# Nanobody substitutions against a Comamonadaceae response regulator

Target, response regulator (possibly one domain of it): MHLQAYVIEDNPTIRENLVGTLEELTSVRVAGTSATEDEAIGWIEANPDGWDLVIVDLFLKQGSGIHLAERIARRRPSQKIVVFSNYINPSVRKRCAQIGVDAVFDKSTEIDALVDYCAHQCFRIAQAHREAA
Binder, starting nanobody: QVQLQESGGGLVQAGGSLRLSCAASGIIISDAIAAWYRQTPGKQRERIAIIYTTGFTSYVDSVKGRFTISRDDAKNTMYLQMNSLIPEDTAVYYCNLVKFEDLQLLSFWGRGTQVTVSS

Predicted structure:
Amino acid sequence: MHLQAYVIEDNPTIRENLVGTLEELTSVRVAGTSATEDEAIGWIEANPDGWDLVIVDLFLKQGSGIHLAERIARRRPSQKIVVFSNYINPSVRKRCAQIGVDAVFDKSTEIDALVDYCAHQCFRIAQAHREAA
Amino acid sequence: QVQLQESGGGLVQAGGSLRLSCAASGIIISDAIAAWYRQTPGKQRERIAIIYTTGFTSYVDSVKGRFTISRDDAKNTMYLQMNSLIPEDTAVYYCNLVKFEDLQLLSFWGRGTQVTVSS
């Protein structure tokens, strides 16, 4: 039972480390990654039910993570959008909450919290599948 | 320097119990993600239990309900309580701590302790 995640991050070192961390420490499966807003939108539109979790960096060299989060905010209740980014402050958190982002994690201080969140989501998805059967 | 030392392994009869300990120095266990792995000869090492920094725990199906991971922050020690042991639990058990530093995953391992379950 694997939670399907999609990661938008344009730094290849950070992207590789994040994917490796999630797949090693949780039962997340990363179904895809992208470095740009347009690439992410293309994948999400082609796979509307193929993801349980999207992890978004707000500050992309090409495109905008906040705009991406706005464009995909309307989703199934089981689908979660989380932000994993530098430059997280109270104003950024408020803006993410207004958009409907499910959680916000600061890259410099909160990677443990992101990993814990993902582990909880894996449990939630697995529990929901057992109860639906 | 980070050092992890397992203890508590040994020979036990099927149906018995055993408690493994992993004492840490040079790292604070409560600041790390902690896990127990086991390995039998010729097989890949398997993570069987994990405790996250928040205290959330997860187990593989084969040990769920029989094994309990925990930690004692005052002693800087992680434990694996193993109940209702079966011969298939025979393995070398390793403690593992993972800490993040500058977005890099740092992983630390103990030397392992042998658990042998006789029928």

The target is a response regulator from Comamonadaceae, a member of a family of bacterial signalling proteins. Structures and binding effects on this page are all computed; none is measured. Residues are numbered sequentially along each chain shown.

The site lies mostly on two helical stretches of the target, one around I14 to L25 and the other around I111 to F123. It mixes greasy side chains (I14, L25, I111, V115, F123) with acidic ones (E24, D112, D116). In the starting model, the binder's CDR3 lays V98, F100, L103 and L105 against the greasy part. Its CDR2 brings Y52, T53, T54 and F56 to the second stretch, where T54 hydrogen-bonds to the target's D116. I33 in CDR1 packs on V115, and the framework residue R47 hydrogen-bonds to the backbone of E24 and packs on L25.

Trial 1. The substitution is F100→L, in the middle of CDR3. The predicted effect is neutral, and the starting design remains the current lead. F100 packs on the target's T21, I111, D112 and V115. L100 keeps T21 and I111, gives up D112 and V115, and picks up L25, while the binder's L105 adds a contact with E24. Leucine is smaller but still greasy, which probably explains why little changes.

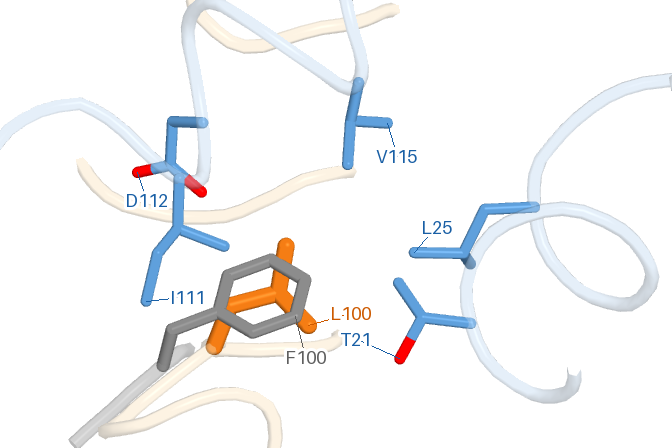
Close-up of F100→L, with the old side chain gray, the new one orange and the target's T21, L25, I111, D112 and V115 blue. Throughout, dashed lines are the polar contacts of just the one model drawn; the text counts only contacts that most of the models share.

Trial 2. Two substitutions come together: D31→S in CDR1 and L103→E in CDR3. The predicted effect is negative, so the current lead stays. D31 has no steady contact with the target, whereas L103 packs on I14, K107 and I111. The variant's model is too uncertain to show what replaces those contacts. A charged side chain beside two isoleucines is a likely cost, but the pair cannot be separated.

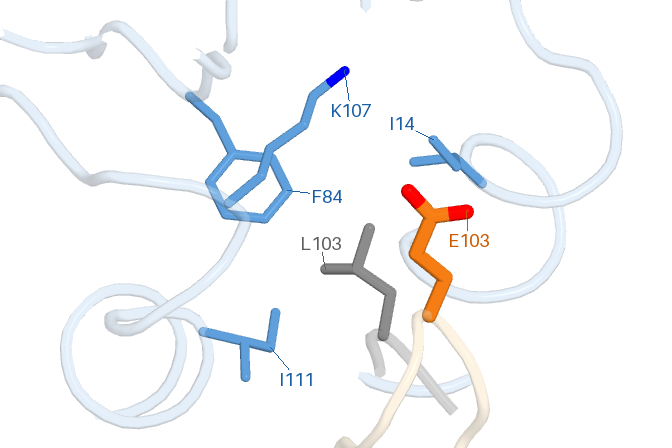
Close-up of L103→E near the target's I14, F84, K107 and I111.

Trial 3. T53→Y puts a large aromatic side chain into CDR2. Its predicted effect is negative, and the current lead is unchanged. T53 is a small residue packed on the target's D112. No reliable placement emerges for Y53, so its new contacts are unknown; the added bulk may simply be hard to fit here.

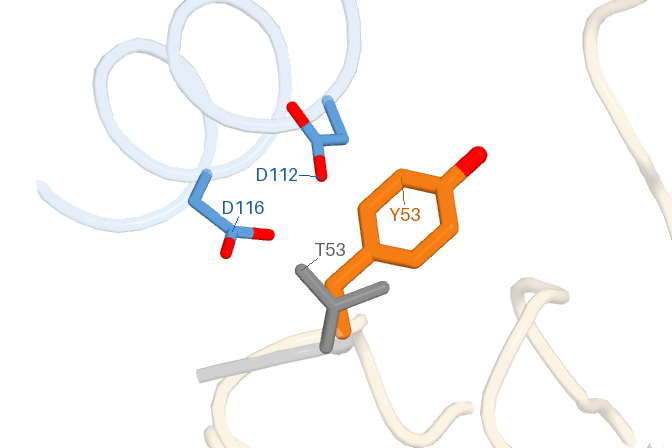
Close-up of T53→Y near the target's D112 and D116.

Trial 4. F100→E and Q104→N are made together in CDR3. The outcome is a negative predicted effect, with no change of lead. F100 has the broad packing described in trial 1, while Q104 only grazes the target's N17. The variant's pose cannot be trusted in detail. Placing a negative charge near D112 is a plausible problem, though the trial does not isolate it from the change at 104.

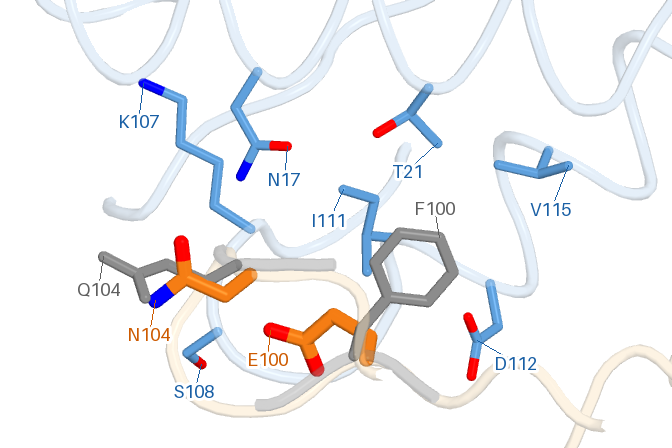
Close-up of F100→E and Q104→N near the target's N17, T21, K107, S108, I111, D112 and V115.

Trial 5. Y52→L removes an aromatic residue from CDR2. The predicted effect is negative, and the current lead holds. Y52 does two jobs: its side chain hydrogen-bonds to the backbone of the target's L25, and it packs on V115 and A119. Leucine can supply grease but not the hydrogen bond, which is the likely loss. The model of the variant is not firm enough to confirm its contacts.

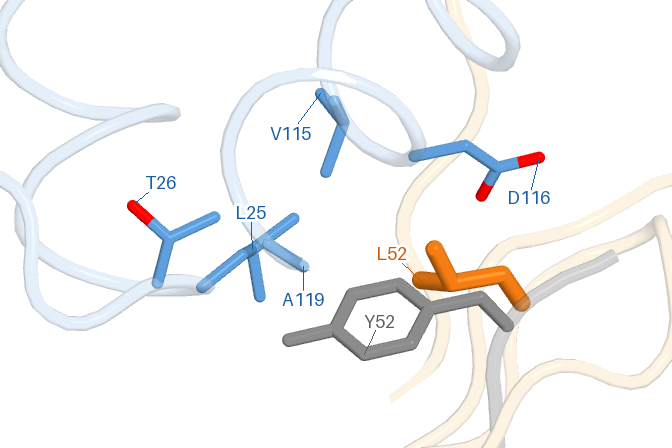
Close-up of Y52→L near the target's L25, T26, V115, D116 and A119.

Trial 6. I50→K and Y52→K place two lysines in CDR2. Here too the predicted effect is negative and the lead stays put. I50 makes only a marginal contact with the target's L25; Y52 has the hydrogen bond and packing seen in trial 5. Replacing two largely greasy side chains with charged ones probably costs packing, but the variant's contacts are unresolved and the two changes cannot be ranked.

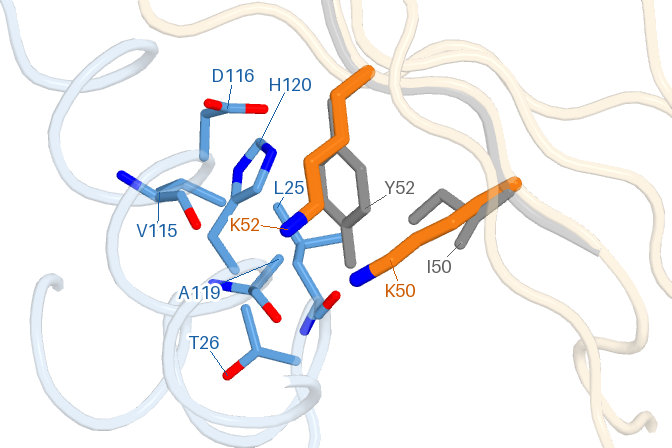
Close-up of I50→K and Y52→K, laid onto the earlier design's pose, near the target's L25, T26, V115, D116, A119 and H120.

Trial 7. F56→H in CDR2 is paired with V98→D in CDR3. The predicted effect of the pair is negative; the current lead is retained. F56 packs on the target's A119, H120 and F123, and V98 packs on L25. Both replacements are more polar than the residues they displace, a reasonable explanation for the drop. With no dependable pose for the variant, neither can be singled out.

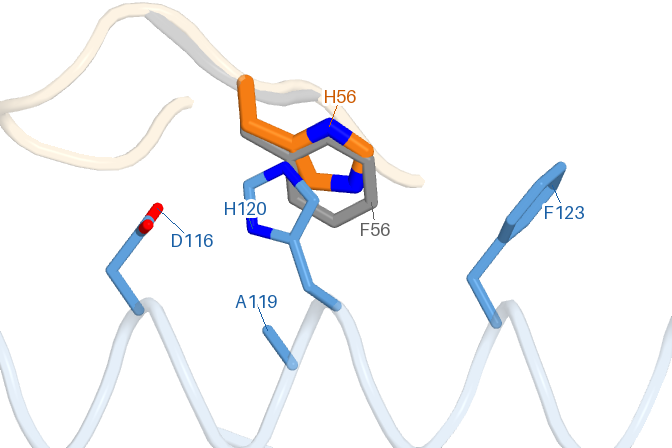
Close-up of F56→H, laid onto the earlier design's pose, near the target's D116, A119, H120 and F123.

Trial 8. F100→K tests a positive charge at the central CDR3 position, alone this time. The predicted effect is negative, and the lead does not change. F100 touches the acidic D112 but also T21, I111 and V115. Any attraction between lysine and D112 apparently does not repay the lost greasy, aromatic surface. That is an inference, since the variant's contacts are not reliably modelled.

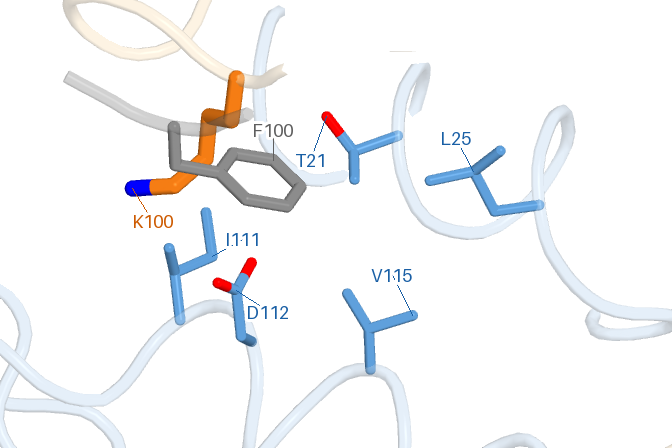
Close-up of F100→K near the target's T21, L25, I111, D112 and V115.

Trial 9. D102→G strips a CDR3 residue of its charged side chain. The predicted effect is strongly positive, and this variant becomes the current lead. D102 has no steady contact with the target; G102 only brushes I111, and the neighbouring F100 gains packing on L25. Such small changes do not account for so large a gain. Glycine's greater backbone freedom may help the loop settle, but the contacts do not prove it.

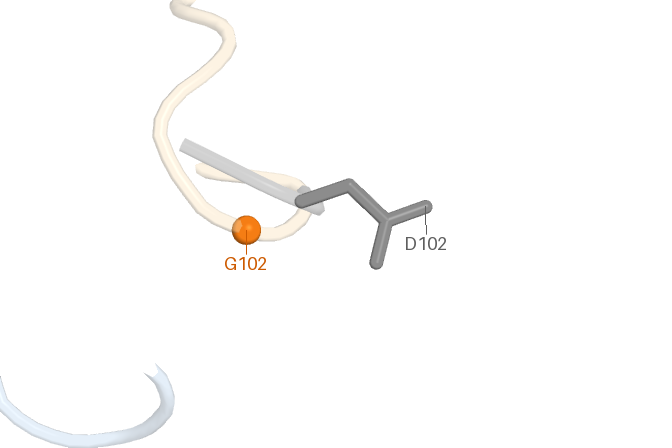
Close-up of D102→G, with no target residue close enough to be drawn.

Trial 10. I29→V in CDR1 and T54→S in CDR2 are added to the current lead. The predicted effect is positive, and the double variant takes over as lead. Position 29 has no steady target contact before or after. S54 keeps the hydrogen bond to the target's D116 but loses threonine's packing on it. The contacts therefore show what is preserved, not why the prediction improves, and the credit cannot be divided.

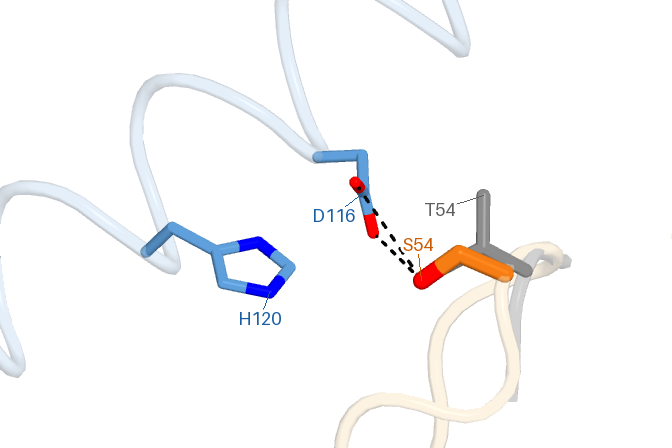
Close-up of T54→S near the target's D116 and H120.

Trial 11. L105→M is a single substitution late in CDR3. Its predicted effect is positive, making it the new current lead. In the previous lead, L105 packs on the target's T21 and L25; M105 keeps L25 and exchanges T21 for E24. Methionine is greasy like leucine but longer and more flexible, which may suit this edge of the site.

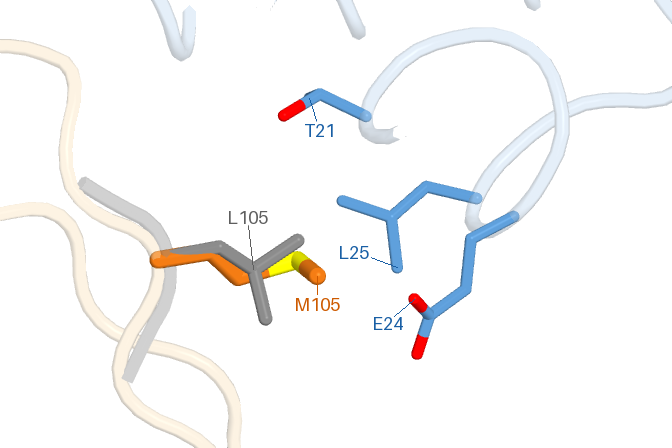
Close-up of L105→M near the target's T21, E24 and L25.

Trial 12. S58→L in CDR2 and Q104→P in CDR3 enter together. The predicted effect is positive, and the pair is carried forward as the current lead. Neither S58 nor Q104 has a steady contact beforehand. Now L58 packs on the target's F123 and P104 on N17. Elsewhere, T53 gains a hydrogen bond to D112, F100 packs on V115, and L103 trades I14 for N17. Added greasy contact is a likely contributor, but the two substitutions are not separated.

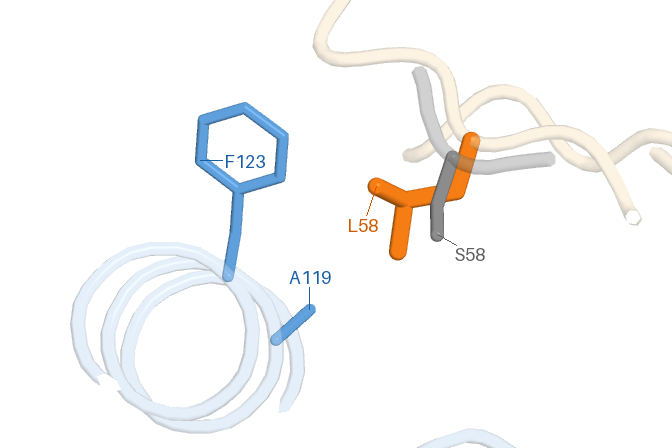
Close-up of S58→L near the target's A119 and F123.

Trial 13. S54→N and M105→F are tried together. The predicted effect is negative, and the lead from trial 12 stays. S54's hydrogen bond to D116 gives way to one from the backbone of N54, which also packs on D116. F105 keeps E24 and L25 and adds T21, and L103 also reaches T21. T53, however, switches its hydrogen bond from D112 to D116. Contacts are gained overall, so they do not explain the decline.

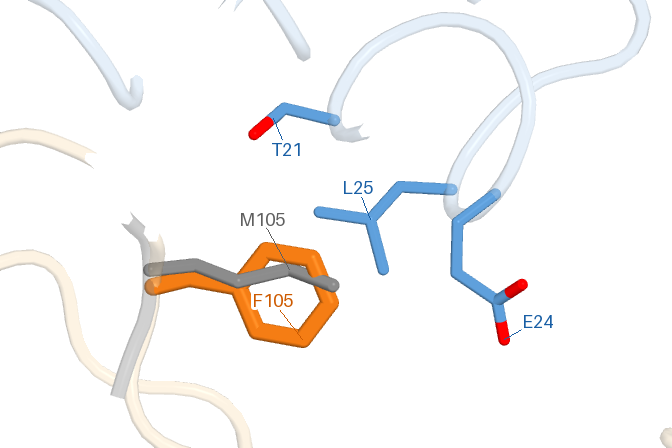
Close-up of M105→F near the target's T21, E24 and L25.

Trial 14. L103→R puts a long, charged side chain in CDR3. The predicted effect is strongly negative; the current lead remains. L103 packs on the target's N17, L18 and I111, whereas R103 packs only on I14. F100 also loses V115, and P104 loses N17. A charged group is probably a poor substitute for leucine in this greasy pocket of contacts.

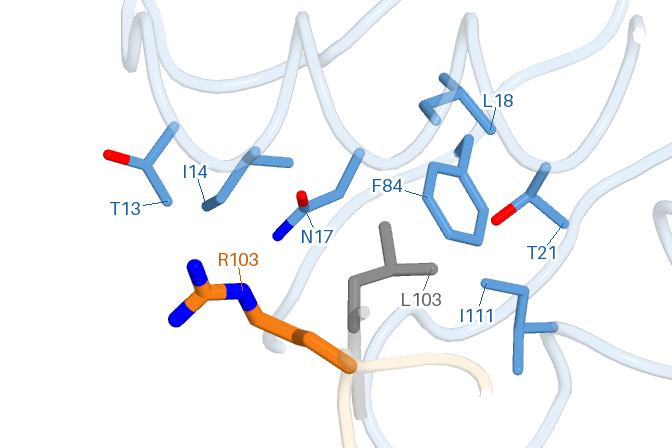
Close-up of L103→R near the target's T13, I14, N17, L18, T21, F84 and I111.

Trial 15. L103→Y tries an aromatic residue at the same position. Again the predicted effect is strongly negative, and the lead is kept. Y103 holds on to N17 and I111 and gains F84, but gives up L18, while P104 loses its contact with N17. The larger side chain may disturb its neighbour, although the modest contact changes do not fully explain the size of the drop.

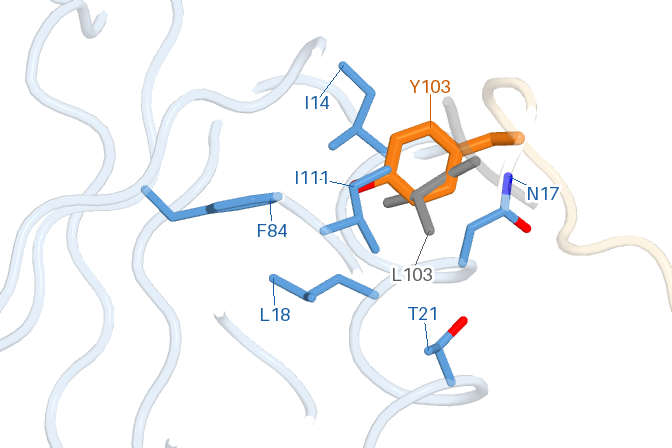
Close-up of L103→Y near the target's I14, N17, L18, T21, F84 and I111.

Trial 16. F56→I swaps an aromatic side chain in CDR2 for a smaller greasy one. The predicted effect is negative, with the lead unchanged. F56 packs on A119, H120 and F123; I56 retains only H120. T53 also loses its hydrogen bond to D112, and L58 its packing on F123. The framework residue K64 no longer sits near the like-charged R130, which should not hurt. Isoleucine's smaller surface is the likelier reason.

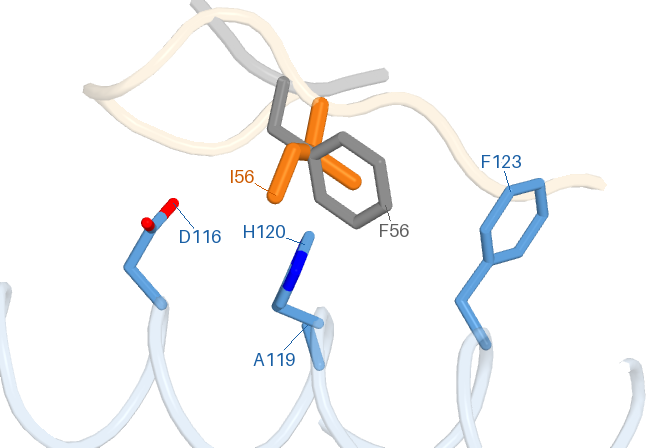
Close-up of F56→I near the target's D116, A119, H120 and F123.

Trial 17. Y52→L returns, now on the improved background. The predicted effect is strongly negative, and the current lead stands. Y52 still hydrogen-bonds to the backbone of L25 and packs on V115 and A119. L52 loses all of these and packs on D116 instead. Losing the polar hydroxyl along with the aromatic ring fits the result here and in trial 5.

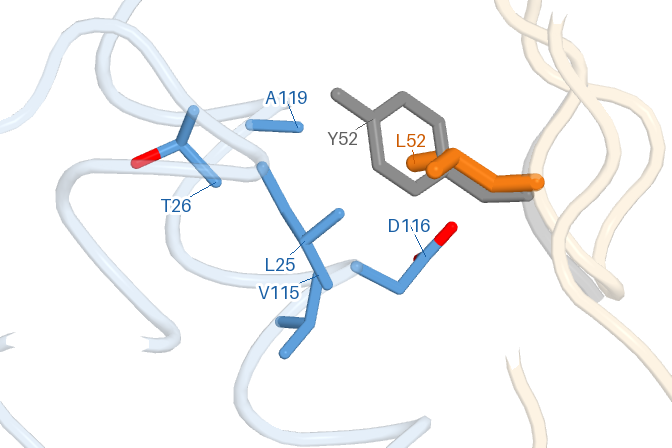
Close-up of Y52→L near the target's L25, T26, V115, D116 and A119.

The overall best is the lead from trial 12, carrying I29→V, T54→S, S58→L, D102→G, Q104→P and L105→M. Its predicted effect relative to the start is strongly positive, and its interface is modelled with confidence.

Final design: QVQLQESGGGLVQAGGSLRLSCAASGIIVSDAIAAWYRQTPGKQRERIAIIYTSGFTLYVDSVKGRFTISRDDAKNTMYLQMNSLIPEDTAVYYCNLVKFEGLPMLSFWGRGTQVTVSS

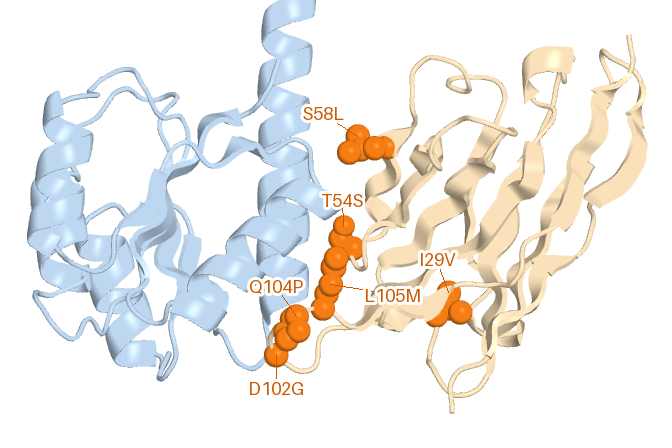
The whole final complex, with the target pale blue, the binder pale orange and the side chains that differ from the start as orange spheres.

What this target wants from a binder, as far as the predictions go, is a greasy CDR3 and an aromatic CDR2 with small polar residues between its rings. At 100, the predictions favor a greasy side chain: leucine is about as good as phenylalanine, lysine is worse, and glutamate is worse in a pair. At 103 they favor leucine over arginine and tyrosine, with glutamate also doing poorly in a pair. Methionine suits 105 next to E24 and L25; phenylalanine there is tested only alongside N54, so its own effect is open.

In CDR2, the predictions favor tyrosine at 52, where it combines packing with a hydrogen bond to L25's backbone, and phenylalanine at 56 against A119, H120 and F123. Small residues suit 53 and 54, near the acidic D112 and D116: tyrosine at 53 is unfavorable, while the evidence on serine and asparagine at 54 comes only from pairs. Leucine at 58 and proline at 104 look useful together, with their shares unknown.

Glycine at 102 brings a large predicted gain without a clear contact to explain it, a reminder that residues off the interface can matter. The main things to avoid are charges at 100 and 103, and loss of the aromatic rings at 52 and 56. I33 and R47 keep their contacts throughout the starting and final models, but no substitution tests them. K64, close to the like-charged R130, is also untested.